# Designing a minibinder for a Campylobacter HEAT repeat protein

The target is a HEAT repeat domain-containing protein from Campylobacter.

Target sequence: MDEFKTWLEEIKNGKRDDELNFADALGKSEFISYHYDLLFDKNLSDDLRLCLETKFKIHAKTGEDLLLEKLQNATDDEARAKILFMLGAESKFYKDEALKFAREFTKSNDDTLRQTALIVLG

Starting binder sequence: KKKLKKILKILKKIVRIAAKNNSSSSSSSSDDDIDKIKELYGEIEGLLDEDDEELREILETSIENIGSNSYLYAKKFYSKVVSLLDQ

A model of the two together, with the target as the first chain:
């Protein structure tokens, strides 16, 4: 954990520019909740959050377990859209559950959530 | 693959531009930003060859949605290229 926090601070301070490698290493680690929290950290650059989002799938089933739990409990449309996009685009374990949420979210008043749902449904 | 890494760098630029415009309105992007995104997708097209049919299809779909869903399609394209690099 401390190694990742040090690496992150170096990226934030411009001393490193290996954002995708950081996300890859974190995806291969056991620190799934830390990885998830970083997806919503507004102090991180958009580039770093994109890398983190893209590499979350490396956590495999344990990562999808967490995403489904968070989606079931989410009340914020931004969180719902991000989680649905991650879970629905490449789900190996919860495709049917992601599709169920996507069908519900097509009725949302939030444009981003509705459009995300439509992309997941295909 | 050096080609895929070049494409990924370009996609990161597209995502940055699209993210900026995604927060302002549902259908509104500046004409300059739309033209820049089109130019960047054109650079990606120039890197593809005839064996890249799947990537060409994704590229075509992404271009068709620049005005409305540019951010989500750019992210989807980015994730696909990362997946290909991970193979």
């Amino acid at each position: 954990m401390d190694e990742f926090k040090t690496w992150l601070e170096e990226i934030k301070n411009g001393k490193r520019d290996d954002e995708l490698n950081f996300a890859d290493a974190l995806g291969k680690s056991e620190f799934i909740s830390y990885h998830y929290d970083l997806l919503f950290d507004k102090n991180l650059s958009d580039d770093l959050r994109l890398c983190l989002e893209t590499k979350f799938k490396i956590h495999a089933k344990t990562g999808e377990d967490l995403l489904l739990e968070k989606l079931q409990n989410a009340t914020d449309d931004e969180a719902r859209a991000k989680i649905l996009f991650m879970l629905g685009a490449e789900s190996k374990f919860y495709k049917d559950e992601a599709l169920k949420f996507a069908r519900e979210f097509t009725k949302s008043n939030d444009d981003t959530l509705r459009q995300t749902a439509l992309i997941v449904l295909g | 693959k050096k080609k895929l890494k070049k494409i990924l760098k370009i996609l990161k630029k597209i995502v940055r531009i699209a993210a900026k415009n995604n927060s302002s309105s549902s259908s509104s992007s500046s004409d300059d930003d739309i033209d820049k995104i089109k130019e960047l997708y054109g650079e990606i097209e120039g890197l593809l060859d005839e064996d890249d049919e799947e990537l060409r299809e994704i590229l075509e779909t992404s271009i068709e949605n620049i005005g409305s869903n540019s951010y989500l399609y750019a992210k989807k394209f980015y994730s696909k290229v990362v997946s290909l690099l991970d193979q």

All structures and binding outcomes here are computed predictions, with no affinity measurements behind them.

## Helix 4 and its target partners

Problem: Binder L72 rests on target F85, Q115, T116 and I119; K75 touches target L50 and F85 and pairs with E53; S83 hydrogen-bonds to target K57. What do L72N, K75E and S83F do?

Solution: Computed binding goes down sharply, and the starting design remains the baseline. No reliable bound arrangement emerges. Plausibly, asparagine suits the largely hydrophobic patch poorly and glutamate repels target E53, though the effects cannot be separated.

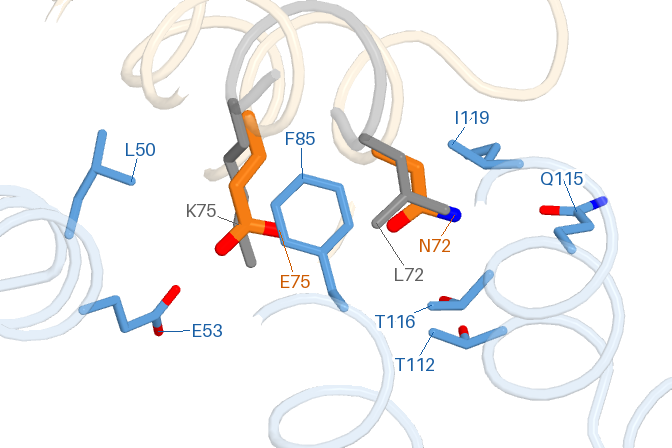
L72N and K75E near target E53, F85 and I119, with old side chains gray, new ones orange and target residues blue. The close-ups each come from a single predicted structure, whose polar contacts are dashed; the discussion ignores those that don't recur across predictions.

Problem: Binder Y78 lies against target L50 and T54, while S79 and S83 hydrogen-bond to target E90 and K57, respectively. How does Y78F with S79A and S83D fare?

Solution: It ranks better, and all three edits enter the baseline. F78 keeps both partners, A79 grazes target T54, and D83 forms a salt bridge with target K57. Binder K75, K76 and V82 gain packing against target E53, F85 and L20, respectively. Charge pairing and a snugger helix may both contribute.

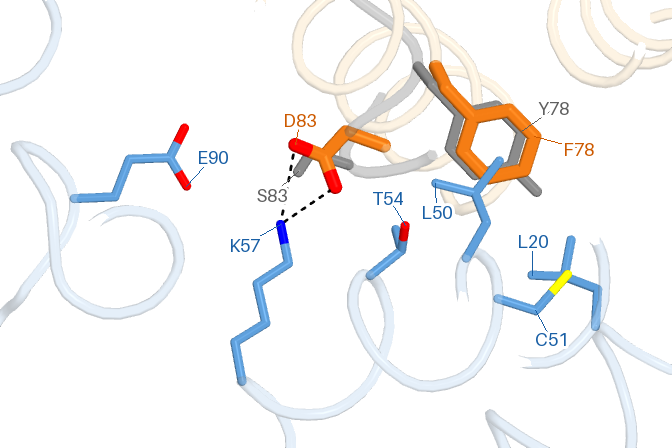
Y78F and S83D beside target L50, T54 and K57.

## Around target D47 and T54

Problem: Binder R16 packs against target D47 and forms a salt bridge with it; D86 pairs with target K55. What follows from R16Q and D86S?

Solution: The variant is expected to reduce affinity greatly and is dropped. Both salt bridges become hydrogen bonds, and binder N69 and L72 lose their packing on target Q115. Neutral partners probably hold these charged target residues less firmly.

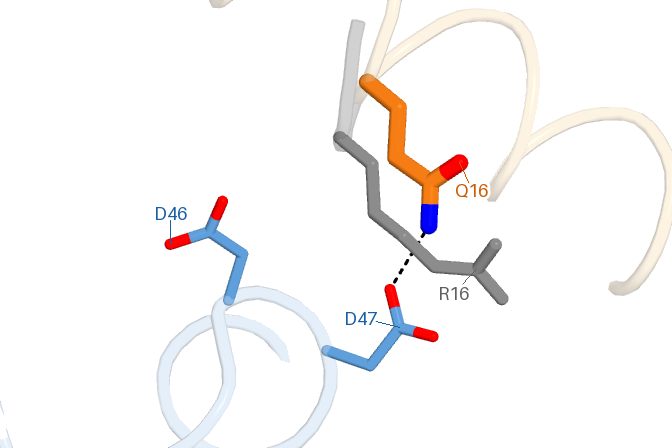
R16Q beside target D46 and D47.

Problem: Binder K12 touches target D47, F78 covers target L50 and T54, and D83 pairs with target K57. What happens with K12H, F78M and D83W?

Solution: The predicted effect is strongly negative, so the baseline stands. The model cannot place this binder with confidence. Losing an aromatic ring and a salt bridge together could be responsible.

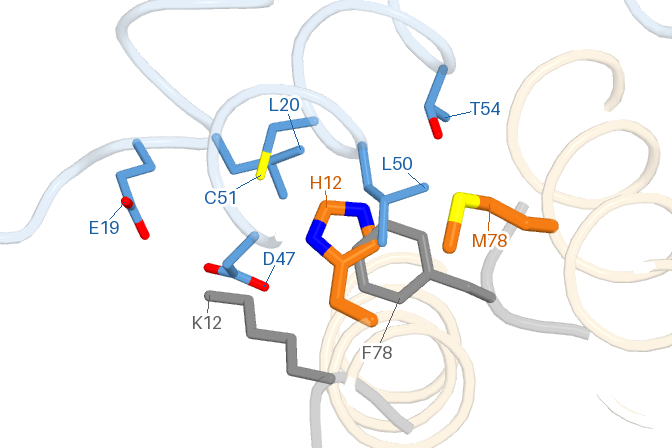
F78M and K12H near target D47, L50 and T54.

Problem: Binder K12 leans on target D47, and A79 only brushes target T54. How do K12S and A79E compare?

Solution: This variant ranks worse and is set aside. S12 scarcely reaches target D47. E79 packs against target T54 but brings its negative charge near target E53, so repulsion is a possible cause, alongside the lost packing at position 12.

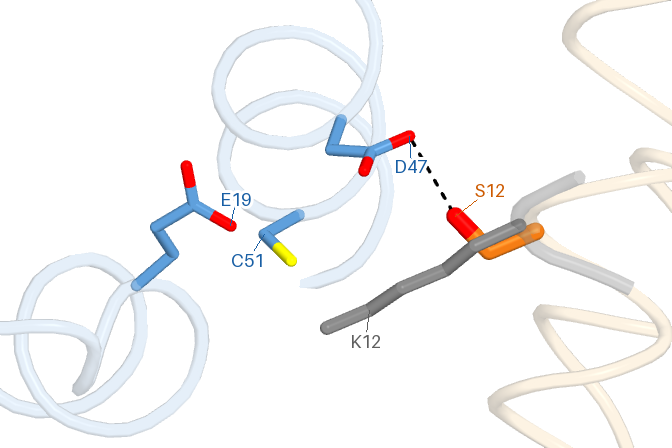
K12S near target E19, D47 and C51.

Problem: Binder R16 pairs with target D47, A19 has no steady partner, and F78 sits on target L50 and T54. What comes of R16T, A19R and F78I?

Solution: Computed binding goes down steeply, and none is kept. With no dependable complex to inspect, the cause is uncertain. The new arginine apparently cannot make up for removing the original one and the ring at 78.

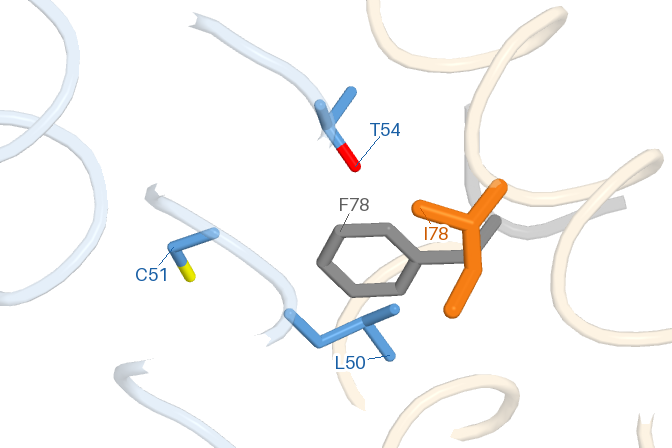
F78I beside target L50, C51 and T54.

Problem: Binder R16 and D83 form salt bridges to target D47 and K57, and F78 contacts target L50 and T54. Where do R16N, F78M and D83T lead?

Solution: They are predicted to diminish binding severely, leaving the baseline in place. The binder's position is again unresolved. Two charge pairs and the ring are removed at once, and any of these losses could matter.

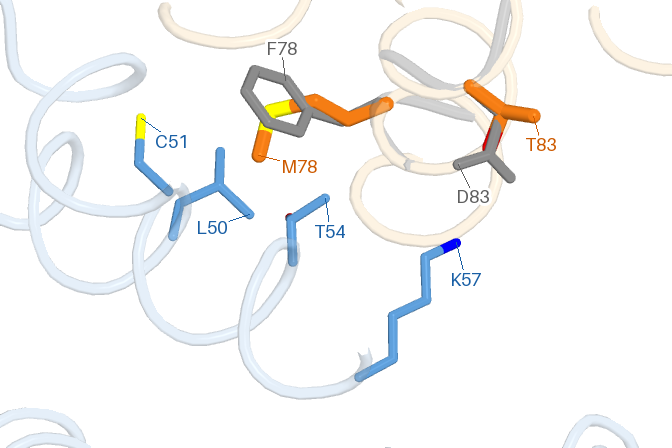
F78M and D83T, overlaid on the earlier design's pose, near target L50, T54 and K57.

Problem: Binder K12 contacts target D47, and N22 hydrogen-bonds to target T112. What is the effect of K12M and N22Q?

Solution: Predicted binding is essentially unchanged, and the baseline stays. M12 still packs against target D47, while Q22 keeps the hydrogen bond and adds packing on target T112. Position 12 may need reach more than charge.

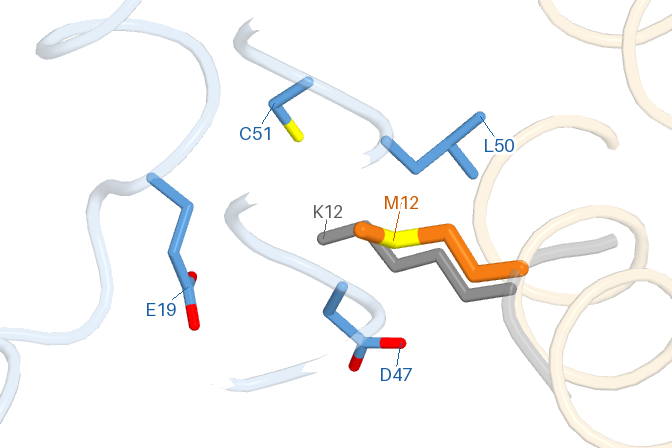
K12M near target D47, L50 and C51.

## Around target F85 and Q115

Problem: Binder L72 meets target F85, Q115, T116 and I119; Y73 touches target I119; A79 skims target T54. How do L72F, Y73L and A79L perform?

Solution: The predicted effect is negative, and they are discarded. F72 trades target Q115 for T112, L73 loses steady contact, and L79 reaches target T54 and E90. Binder K75 also stops packing against target L50 and E53, suggesting that added bulk at 72 or 79 unsettles the helix.

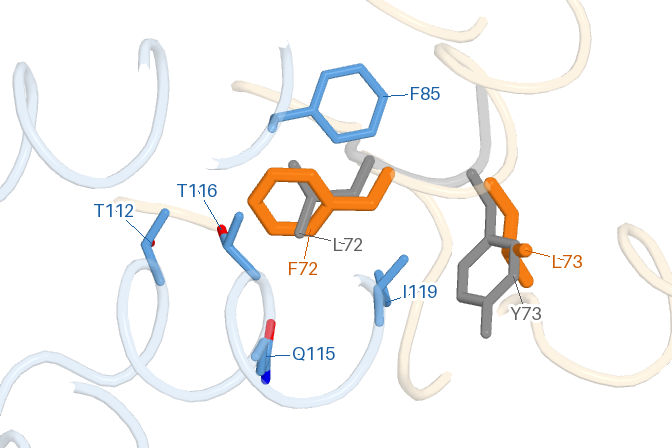
L72F and Y73L near target F85, T112, T116 and I119.

Problem: Binder K75 lies across target L50, E53 and F85, pairing with E53; D83 and D86 pair with target K57 and K55. What about K75R, D83G and D86G?

Solution: The variant ranks far worse and is not adopted. No trustworthy docking is found. The glycines remove two salt bridges and probably loosen the helix, so the arginine cannot be judged separately.

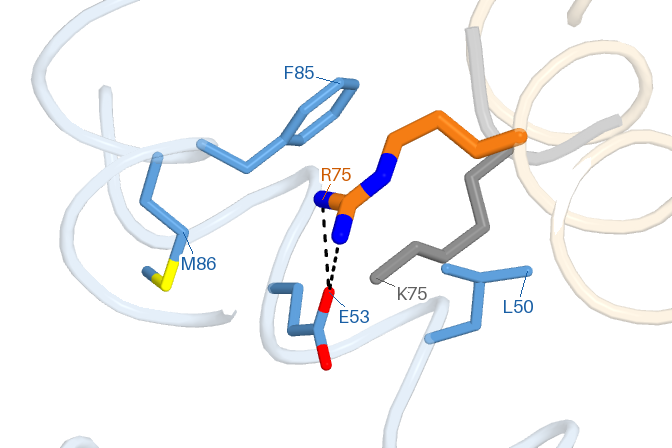
K75R among target L50, E53, F85 and M86.

Problem: Binder N69 rests against target Q115, and K76 against target F85. What results from N69L and K76L?

Solution: The pair is expected to enhance affinity, and both edits join the baseline. Each leucine keeps its predecessor's partner, and binder S68 gains a hydrogen bond to target Q115. Leucine favors helices and probably suits the ring of target F85 better than lysine does, but neither edit is tested alone.

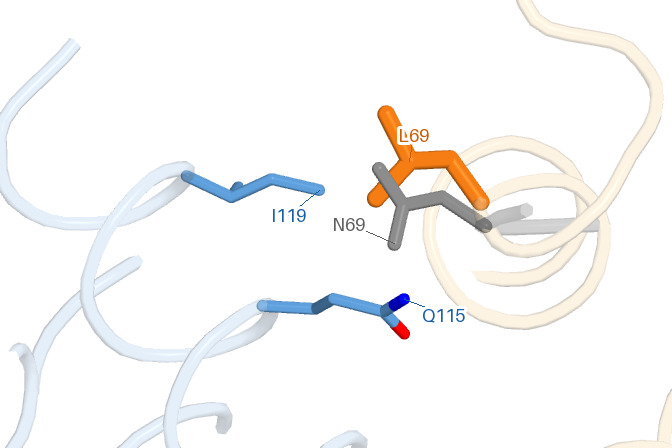
N69L beside target Q115 and I119.

## Helix 1 and positions away from the interface

Problem: Binder K12 packs against target D47, whereas L59 has no steady target contact. What do K12Q and L59H bring?

Solution: The ranking holds about level, so neither is retained. Q12 preserves the packing, and H59 makes no steady contact either. Again, a long neutral side chain seems adequate at 12.

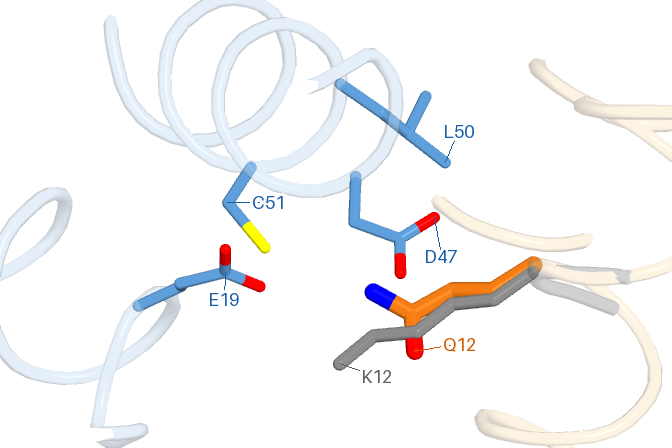
K12Q near target E19, D47 and C51.

Problem: Binder K12 touches target D47, I44 has no regular target partner, and S68 hydrogen-bonds to target Q115. How does K12M with I44V and S68K do?

Solution: Computed binding barely moves, and the baseline is unchanged. M12 keeps its contact, while V44 and K68 have no steady ones. The hydrogen bond from position 68 therefore looks dispensable.

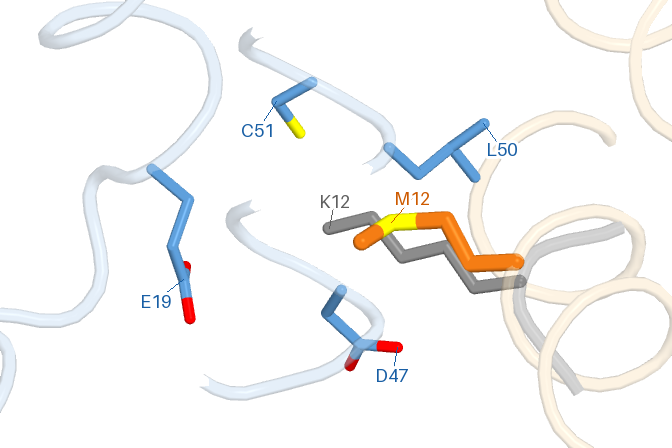
K12M beside target D47 and L50.

## The middle of helix 4 and the interface edges

Problem: Binder L76 sits against target F85, and A79 lightly touches target T54 and E90. What happens with L76P and A79E?

Solution: They are predicted to diminish binding greatly and are left behind. P76 still touches target F85, but proline tends to distort a helix. E79 packs against target T54 close to the like-charged E90. Backbone strain and repulsion are both plausible causes.

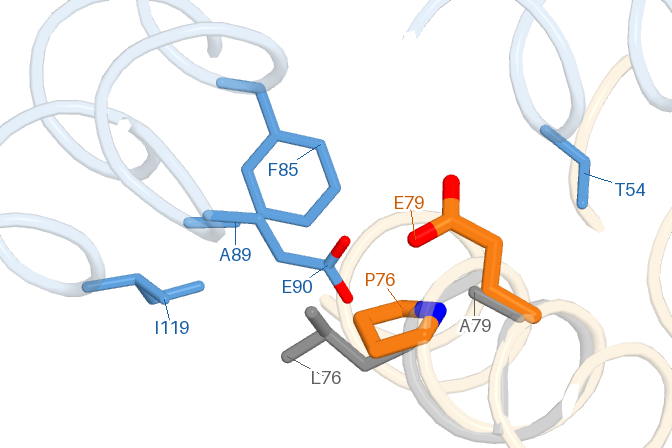
A79E and L76P near target T54, F85 and E90.

Problem: Binder A19 and S28 lack steady target contacts, and L69 rests on target Q115. What follows from A19K, S28I and L69G?

Solution: The predicted effect is about neutral, and the baseline remains. K19 forms a salt bridge with target D46 but also approaches target R49. I28 and G69 make no steady contact, and binder S68 loses its hydrogen bond. Gains and losses may cancel, or these positions may matter little.

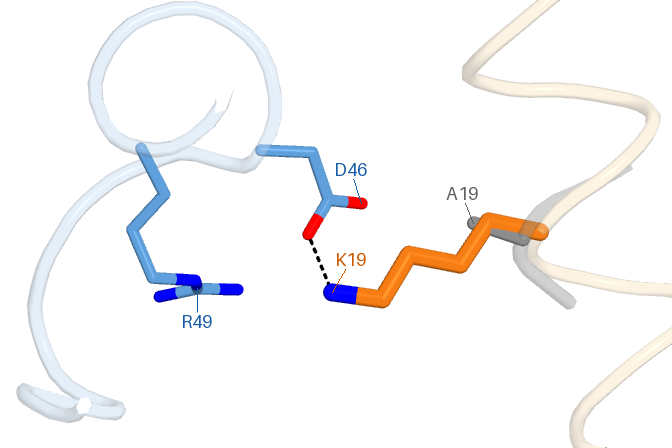
A19K beside target D46 and R49.

Problem: Binder R16 packs and pairs with target D47, and V82 nestles against target L20 and T54. How do R16N and V82Q fare?

Solution: Computed binding goes down a long way, and neither is kept. N16 offers target D47 only a hydrogen bond. Q82 keeps both partners and adds target K55, but puts a polar group by target L20. The lost salt bridge is a likely contributor, since every variant replacing binder R16 ranks far worse, though always with other edits.

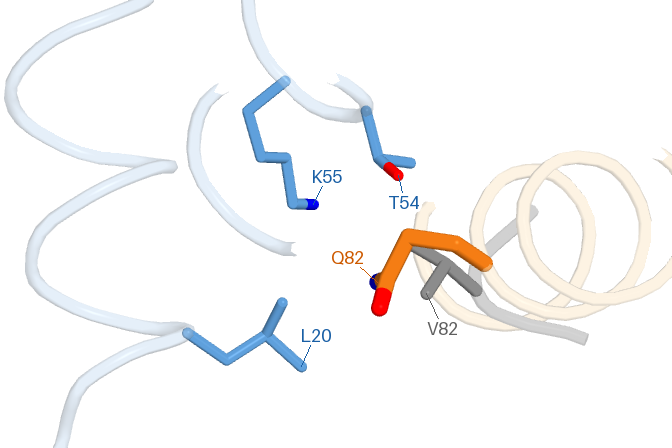
V82Q among target L20, T54 and K55.

## What the target wants

The best design carries Y78F, S79A, S83D, N69L and K76L, and ranks far better than the start, with a confidently predicted interface.

Final binder sequence: KKKLKKILKILKKIVRIAAKNNSSSSSSSSDDDIDKIKELYGEIEGLLDEDDEELREILETSIENIGSLSYLYAKLFFAKVVDLLDQ

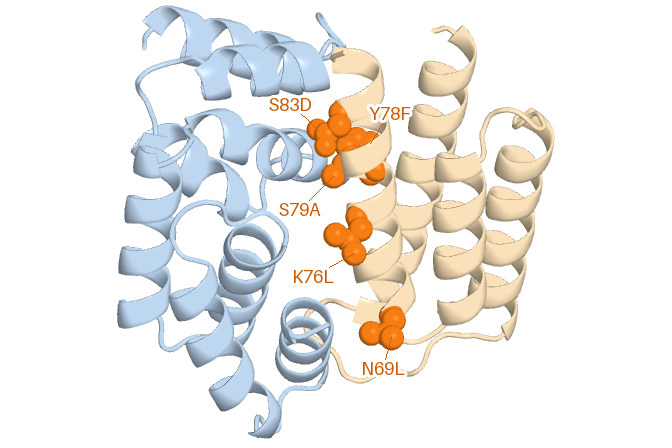
The final complex, with the target pale blue, the binder pale orange and side chains that differ from the start as orange spheres.

The predictions favor a hydrophobic face on binder helix 4: L72 and L76 against target F85, Y73 against target I119, F78 over target L50 and T54, and V82 by target L20. On binder helix 1, V15 also covers target L50.

Around this face they favor complementary charges: binder R16 with target D47, K75 with target E53, D83 with target K57, and D86 with target K55. Binder position 79 does best as a small alanine. Position 12 accepts lysine, methionine or glutamine, and 68 and 69 appear tolerant.

Because the edits come in groups, the cautions are inferences. The predictions disfavor removing those salt bridges, replacing binder L72 or F78, placing glutamate at 79 near target E53 and E90, and putting proline or glycine in the middle or end of helix 4.